# A nanobody against a cyanovirin-N domain protein

The nanobody covers a patch of strands and loops on a cyanovirin-N domain-containing protein from Aspergillaceae. This surface mixes isoleucines and tyrosines with polar and charged side chains.

Target sequence: MRFTSTFLILAAAMGAIAAPNAEPVQLEARDERISVDICSGVNLGNCINIGIYTQHQCYNLNGSPVNDNVKSVRIPNGYRCRFWDSTKCNGGGTGDIQAPGNNNINGGSLSSIKCYKN

Starting nanobody: QVQLQESGGGLVQAGGSLRLSCATSTHLSDINEMAWFRQAPGKEREFVAVLDLIAGKTDYANSVKNRFTISRDNAKNTVYLQMNSLKPEDTAVYYCAARRFFGAGYSASEFDNWGQGTQVTVSS

Backbone model:
Amino acid sequence: MRFTSTFLILAAAMGAIAAPNAEPVQLEARDERISVDICSGVNLGNCINIGIYTQHQCYNLNGSPVNDNVKSVRIPNGYRCRFWDSTKCNGGGTGDIQAPGNNNINGGSLSSIKCYKN
Amino acid sequence: QVQLQESGGGLVQAGGSLRLSCATSTHLSDINEMAWFRQAPGKEREFVAVLDLIAGKTDYANSVKNRFTISRDNAKNTVYLQMNSLKPEDTAVYYCAARRFFGAGYSASEFDNWGQGTQVTVSS
């Protein structure tokens, strides 16, 4: 993991005993499941509520009522999401959308999503 | 449209184990989530376990946590439910379900494709 926990290393002598609960990387549960609203209307109109895992997992929107018709999105605090025109999270798209979301997306072709913890 | 077929149900004594299988008609890579539900007589179909096939993550109903394990074999296009430490209250018809879209909830209404079910009966 991308963890430079200097606190763990610093505690090697006596301070290691006082080292907090910074176990090797499992406290950094980067794979969090978050809930996002993806909406086919502007201003969070006509939404589906999805549950996806963060950490670069590409979720294909094909088969959903919002595929190729994303107009707004609600994103929980502490996270950001990106949408792409392709189903494979590559090429053109929105770039990062931060919490709390975006109420008016020109997203008539968006077909995939990834979300990330900030 | 994906076709799902469960197998592996049967009669087992309390404390015993069974493994259910759910074979799919397509590659698992074409399916986003697979889940197990169960329905006891006179009750609603209830969530048991889910596997997010994209992230490789699992979730379980509290009543089966630490006793049941959902898993997959991509080469066989099959998802499994390993059921250990079975109790009489686990008696139900078990259904495999799939969805092409990741809903936030795990209610039965959020899944699009269903198998026919396999009976599990746990006797004391």
């Amino acid at each position: 993991m991308r963890f430079t926990s200097t606190f763990l290393i610093l505690a090697a002598a006596m301070g290691a005993i006082a080292a907090p609960n910074a176990e090797p990387v499992q406290l950094e549960a980067r794979d969090e499941r978050i809930s996002v609203d993806i909406c086919s209307g502007v201003n969070l109109g006509n939404c589906i509520n999805i549950g996806i895992y963060t950490q670069h997992q590409c979720y294909n929107l094909n088969g959903s009522p919002v595929n190729d018709n994303v107009k707004s999105v609600r994103i929980p605090n502490g996270y950001r999401c990106r949408f792409w025109d392709s189903t494979k999270c590559n090429g053109g798209g929105t770039g990062d959308i931060q919490a709390p979301g975006n109420n008016n997306i020109n997203g008539g072709s968006l077909s995939s999503i990834k979300c990330y913890k900030n | 449209q994906v076709q799902l077929q469960e197998s592996g149900g049967g009669l087992v004594q309390a404390g015993g184990s069974l493994r259910l299988s759910c074979a799919t008609s397509t590659h698992l890579s074409d399916i986003n989530e697979m889940a197990w539900f169960r329905q006891a007589p006179g009750k609603e179909r209830e969530f048991v376990a889910v596997l997010d096939l994209i992230a490789g993550k699992t979730d379980y109903a509290n009543s089966v946590k630490n006793r049941f394990t959902i898993s997959r074999d991509n080469a066989k296009n099959t998802v499994y439910l390993q059921m250990n430490s079975l109790k009489p209250e686990d008696t139900a018809v078990y259904y495999c379900a799939a969805r092409r879209f990741f809903g936030a909830g795990y209610s039965a209404s959020e899944f699009d494709n269903w198998g026919q079910g396999t009976q599990v009966t746990v006797s004391s």

Structures and binding changes here come from a predictive model, not from laboratory measurement. Numbering runs sequentially along each chain, without an antibody scheme. Each variant is built on and compared with the parent, the best design so far.

## CDR2 and CDR3 at the target's tyrosines and strands

Do Asp52 to Ser, Ile54 to Leu and Arg100 to Tyr reduce the binder's affinity? Asp52 packs against target Tyr53 and Tyr59, hydrogen-bonding to the latter. Ile54 also meets Tyr59, while Arg100 grazes target Asn62 and Gly63.

Yes, predicted affinity drops sharply, and no reliable complex emerges. Serine may be too short to replace Asp52, though any of the three changes could be responsible.

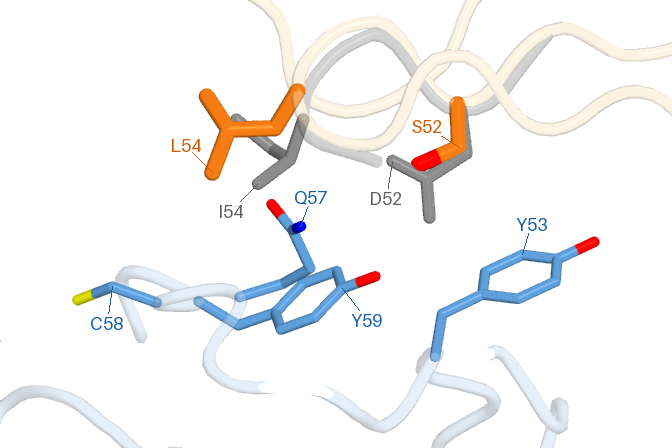
Ile54 to Leu and Asp52 to Ser, overlaid on the parent's pose near target Tyr53 and Tyr59, with old side chains gray, new ones orange and target residues blue. Here and below, any dashes link polar atoms that lie close in one sampled model; a bond that most other predictions lack is treated as absent in the text.

Are Ala55 to His, Phe101 to Gln, Gly103 to Glu and Ala104 to Tyr worth making? Ala55 touches target Tyr53 and Gln57, and Phe101 touches Ile48, Ile50 and Ser64. The backbones of Gly103 and Ala104 hydrogen-bond to target Arg33. Ala104 also pairs backbones with Asn49 and packs against it and Ile50.

Probably not; binding is predicted to fall steeply, with no dependable placement. Polar glutamine may suit the isoleucines poorly.

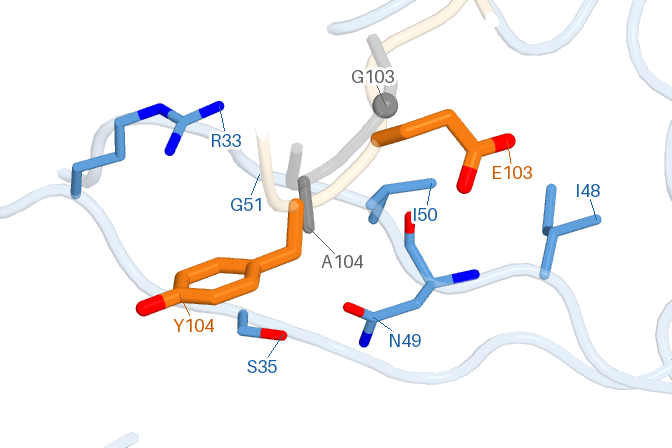
Ala104 to Tyr and Gly103 to Glu, overlaid on the parent's pose near target Arg33, Asn49 and Ile50.

Are Lys57 to Arg, Phe102 to Arg, Gly103 to Ser and Tyr106 to Thr bad news? Lys57 lies against target Tyr53 and forms a salt bridge with Asp31. Phe102 contacts Ile52 and Tyr59 and pairs backbones with Gly51. Gly103's backbone and Tyr106 hydrogen-bond to Arg33, which Tyr106 also rests on.

Yes, very bad news for predicted binding. The model finds no convincing arrangement, perhaps because two contacting rings disappear together.

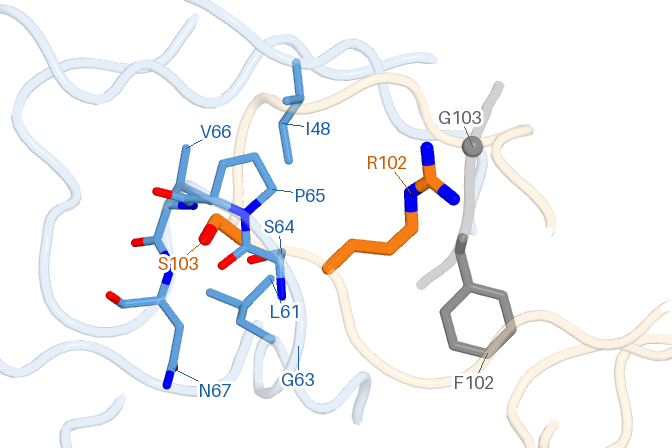
Phe102 to Arg and Gly103 to Ser, overlaid on the parent's pose, with target Ile48, Ser64 and Pro65 drawn.

Should Lys57 to Ile alone go into affinity maturation? The lysine reaches target Asp31 and Tyr53.

No; it seems to undermine predicted binding severely, leaving the pose uncertain. Isoleucine is shorter and uncharged, so losing the lysine's reach and salt bridge is a likely cause.

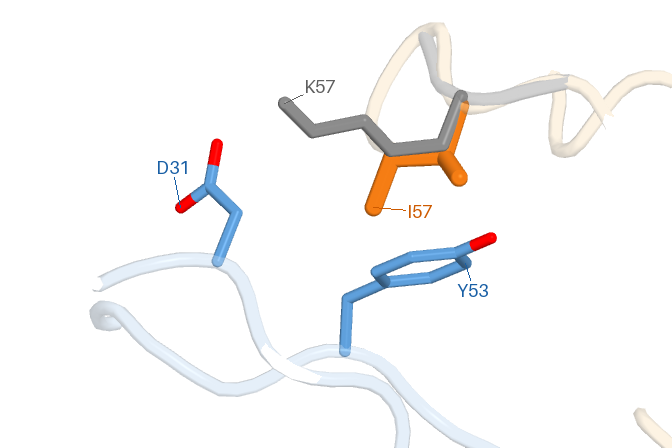
Lys57 to Ile, overlaid on the parent's pose beside target Asp31 and Tyr53.

How does a variant combining Lys57 to Ile with Ala104 to Ser bind? It alters both the contact with target Asp31 and Tyr53 and the residue beside Arg33, Asn49 and Ile50.

It is expected to bind far more weakly than the parent, again without a trustworthy pose. Ile57 alone does as much, so serine's own effect is unknown.

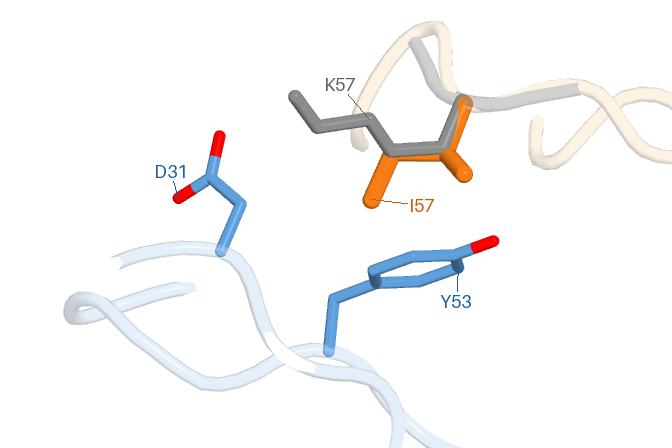
Lys57 to Ile in the double variant, overlaid on the parent's pose beside target Asp31 and Tyr53.

## CDR3 along target Ile48 to Ile52

Is Phe101 to Tyr with Phe102 to Pro better, worse or a tie? The first ring lies on target Ile48, Ile50 and Ser64, the second on Ile52 and Tyr59.

Better, by prediction, and this becomes the parent. Tyr101 keeps Ile48 and Ser64 but trades Ile50 for Pro65. Pro102 preserves the packing and the backbone bond to Gly51. Proline may stiffen the loop helpfully, but the two effects cannot be separated.

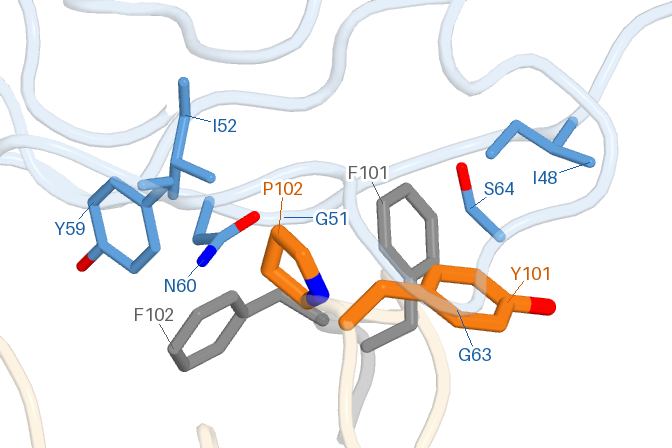
Phe102 to Pro and Phe101 to Tyr near target Ile48, Gly51, Ile52, Tyr59 and Ser64.

Does Ala104 to Trp reduce affinity? The alanine packs against target Asn49 and Ile50, with backbone bonds to Arg33 and Asn49.

No, predicted affinity increases, and the change is kept. Trp104 retains those contacts and spreads over target Arg33, Ile34, Ser35 and Gly51. Its broad ring probably covers surface that a methyl group leaves exposed.

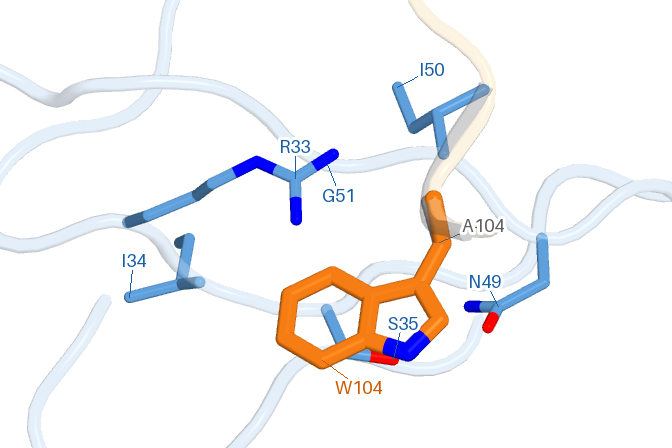
Ala104 to Trp against target Arg33, Ile34, Ser35, Asn49, Ile50 and Gly51.

## The flanks near target Arg33, Tyr59 and Asn60

Are Asp52 to Ile, Arg100 to Gln, Tyr101 to Leu and Tyr106 to Lys worthwhile? Asp52 holds target Tyr53 and Tyr59, and Arg100 brushes Asn60 and Asn62. Tyr101 covers Ile48, Ser64 and Pro65, while Tyr106 engages Arg33.

Probably not; a large loss of binding is predicted, and the binder cannot be placed reliably. Two hydrogen-bonding partners go, and lysine may repel Arg33.

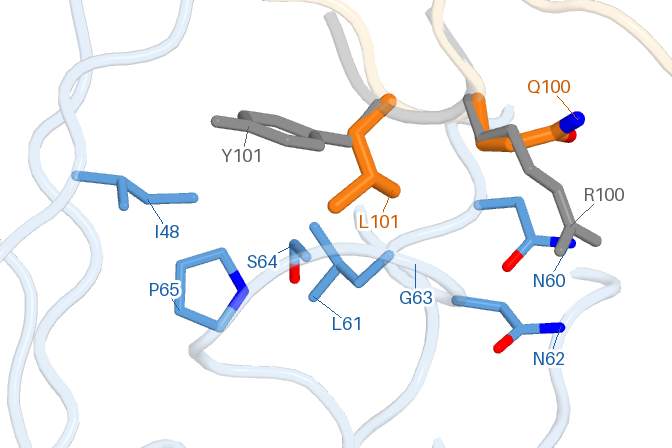
Tyr101 to Leu and Arg100 to Gln, overlaid on the parent's pose near target Ile48, Asn60, Asn62 and Ser64.

Do Glu33 to Asp, Arg100 to Asn and Asp112 to Ser spell trouble? The binder's Glu33 only skims target Arg33, Arg100 skims Asn60 and Asn62, and Asp112 has no lasting contact.

No, the predicted binding improves, and all three carry forward. Asp33 and Ser112 make no steady contact, and Asn100 grazes target Asn60 and Gly63. Binder Asn32 swaps a hydrogen bond to Asn60's backbone for packing on Tyr59, and Tyr101 gains Gly63. The benefit may be indirect.

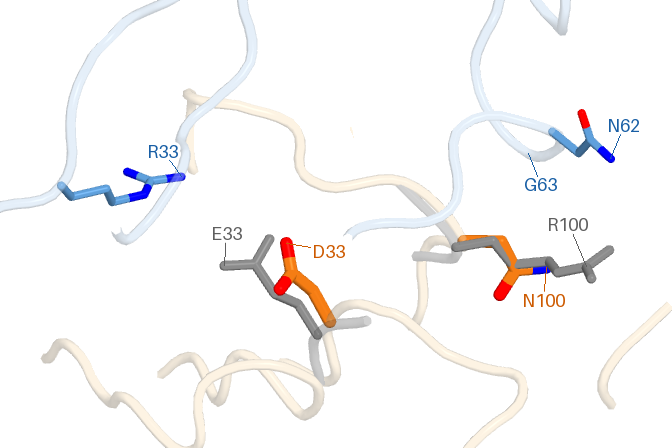
Arg100 to Asn and Glu33 to Asp near target Arg33, Asn62 and Gly63.

Do Asp52 to Ser, Ile54 to Val, Gly103 to Val and Tyr106 to Arg belong in a maturation round? Asp52 engages both target tyrosines, Ile54 touches Gln57 and Tyr59, and Gly103 and Tyr106 bond to Arg33.

No; modelled binding weakens. The pose shifts, Ser52 and Arg106 lose steady contact, and binder Asn32 leaves Tyr59. Both valines preserve their predecessors' contacts, making the other two changes likelier causes.

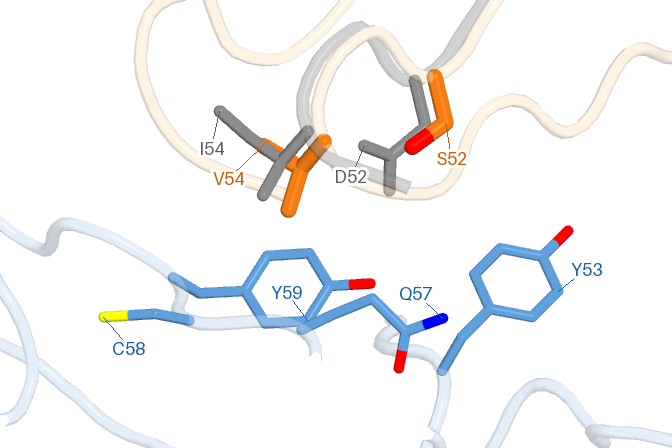
Ile54 to Val and Asp52 to Ser near target Tyr53, Gln57 and Tyr59.

## The target strands and their neighbouring loops

How does binding compare after Pro102 to Leu, Trp104 to Leu and Tyr106 to Leu? Pro102 now rests on target Ile50, Ile52 and Tyr59, Trp104 spans Arg33 to Ser35 and Asn49 to Gly51, and Tyr106 holds Arg33.

It is predicted to be much weaker than the parent's, with no credible complex. Leucine offers neither proline's rigidity nor a flat ring, so hydrophobicity alone seems insufficient.

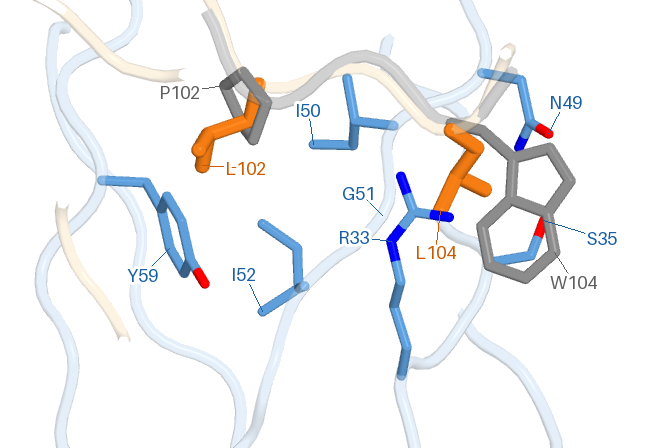
Trp104 to Leu and Pro102 to Leu, overlaid on the parent's pose near target Arg33, Ile50, Ile52 and Tyr59.

Which fits Ile54 to Leu, Tyr101 to Phe, Trp104 to Tyr and Tyr106 to Met: better, worse or tie? In order, the old residues contact target Gln57 and Tyr59; Ile48 and Gly63 to Pro65; both strands; and Arg33.

Far worse, as computed. Leu54 loses Gln57, Phe101 loses Pro65, and Tyr104 loses Ile34. Met106 merely brushes Arg33, without a hydrogen bond. These small losses plausibly add up.

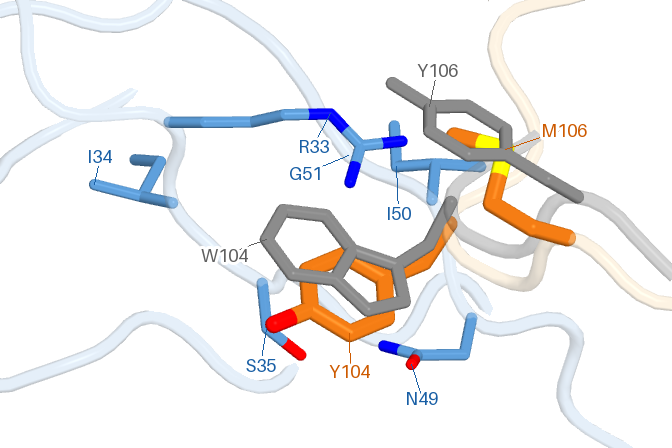
Trp104 to Tyr and Tyr106 to Met near target Arg33, Ile34, Ser35 and Asn49.

Do Ile54 to Val, Gly103 to Leu, Ser107 to Thr and Ala108 to Pro lower affinity? Ile54 meets target Gln57 and Tyr59, Gly103's backbone bonds to Arg33, and the other two lack steady contacts.

No, affinity seems to rise in the model, making this the parent. The contacts are unchanged and do not explain the gain. Altered loop shape or stiffness is one possibility.

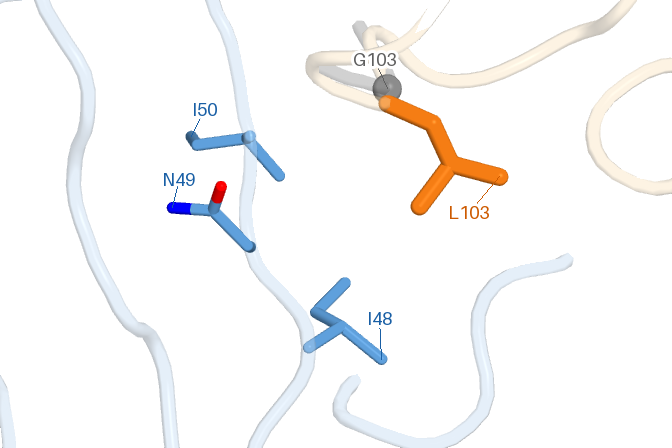
Gly103 to Leu near target Ile48, Asn49 and Ile50.

Is it worth combining Asn32 to Asp, Asp52 to Asn and Leu103 to Tyr? Asn32 and Asp52 both touch target Tyr59, Asp52 also meets Tyr53, and Leu103's backbone bonds to Arg33.

Probably not; predicted binding falls heavily and the pose is unresolved. Moving the negative charge may disturb the hydrogen bond to Tyr59, or the new ring may crowd the loop.

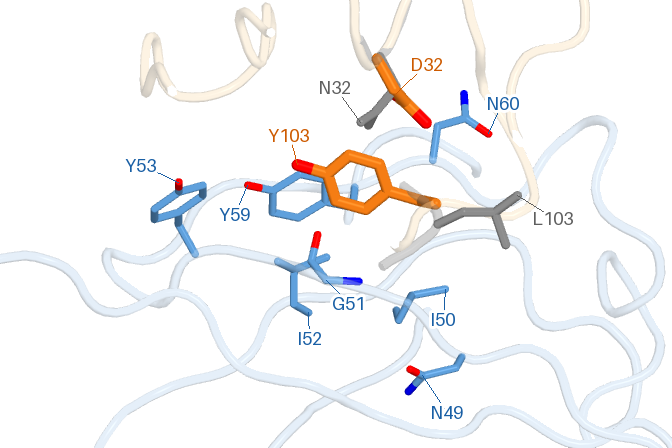
Leu103 to Tyr and Asn32 to Asp, overlaid on the parent's pose near target Ile50, Tyr53 and Tyr59.

Would Asp52 to Ala, Asn100 to Phe and Tyr101 to Lys be bad news? Asp52 engages both target tyrosines, Asn100 lightly touches Asn60 and Asn62, and Tyr101 covers Ile48 and Gly63 to Pro65.

Yes, a severe loss of binding is expected, with no secure placement. Alanine cannot make the side-chain bond to Tyr59, and lysine probably replaces the ring poorly.

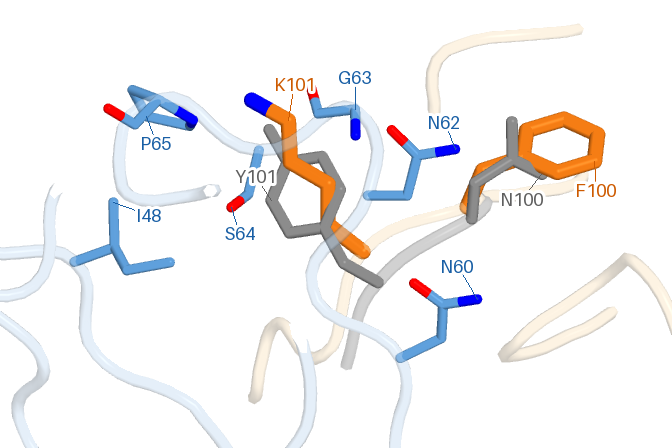
Tyr101 to Lys and Asn100 to Phe, overlaid on the parent's pose near target Ile48, Asn62, Ser64 and Pro65.

## The whole interface

The best design is the variant that introduces Val54, Leu103, Thr107 and Pro108, inheriting Tyr101, Pro102, Trp104, Asp33, Asn100 and Ser112. Its interface is confidently modelled, and its predicted binding is far better than the starting nanobody's.

Final sequence: QVQLQESGGGLVQAGGSLRLSCATSTHLSDINDMAWFRQAPGKEREFVAVLDLVAGKTDYANSVKNRFTISRDNAKNTVYLQMNSLKPEDTAVYYCAARNYPLWGYTPSEFSNWGQGTQVTVSS

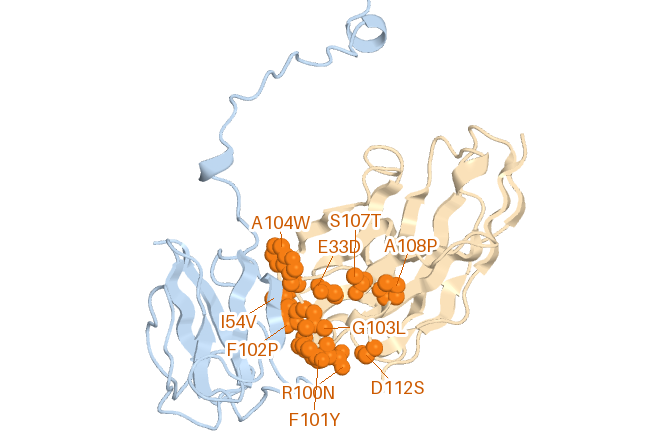
The final complex, with the target pale blue, the binder pale orange and side chains that differ from the start as orange spheres.

The predictions favor a CDR3 whose backbone hydrogen-bonds to target Arg33, Asn49 and Gly51. Tryptophan at binder position 104, spanning both strands, is the one gain traced to a single change. Beside it, they favor Tyr101 against target Ile48 and Pro65, and compact Pro102 against Ile50, Ile52 and Tyr59. Position 103 accommodates leucine.

In CDR2, the predictions favor long, positive Lys57 near target Asp31 and Tyr53, although the final model shows only packing there, and isoleucine or valine at 54. Asp52 and Tyr106 look worth keeping for their hydrogen bonds to target Tyr59 and Arg33: every variant replacing either fares worse, though always alongside other changes. The things to avoid appear to be isoleucine at 57, non-aromatic residues at 101, and positive charge at 106, next to the target's arginine.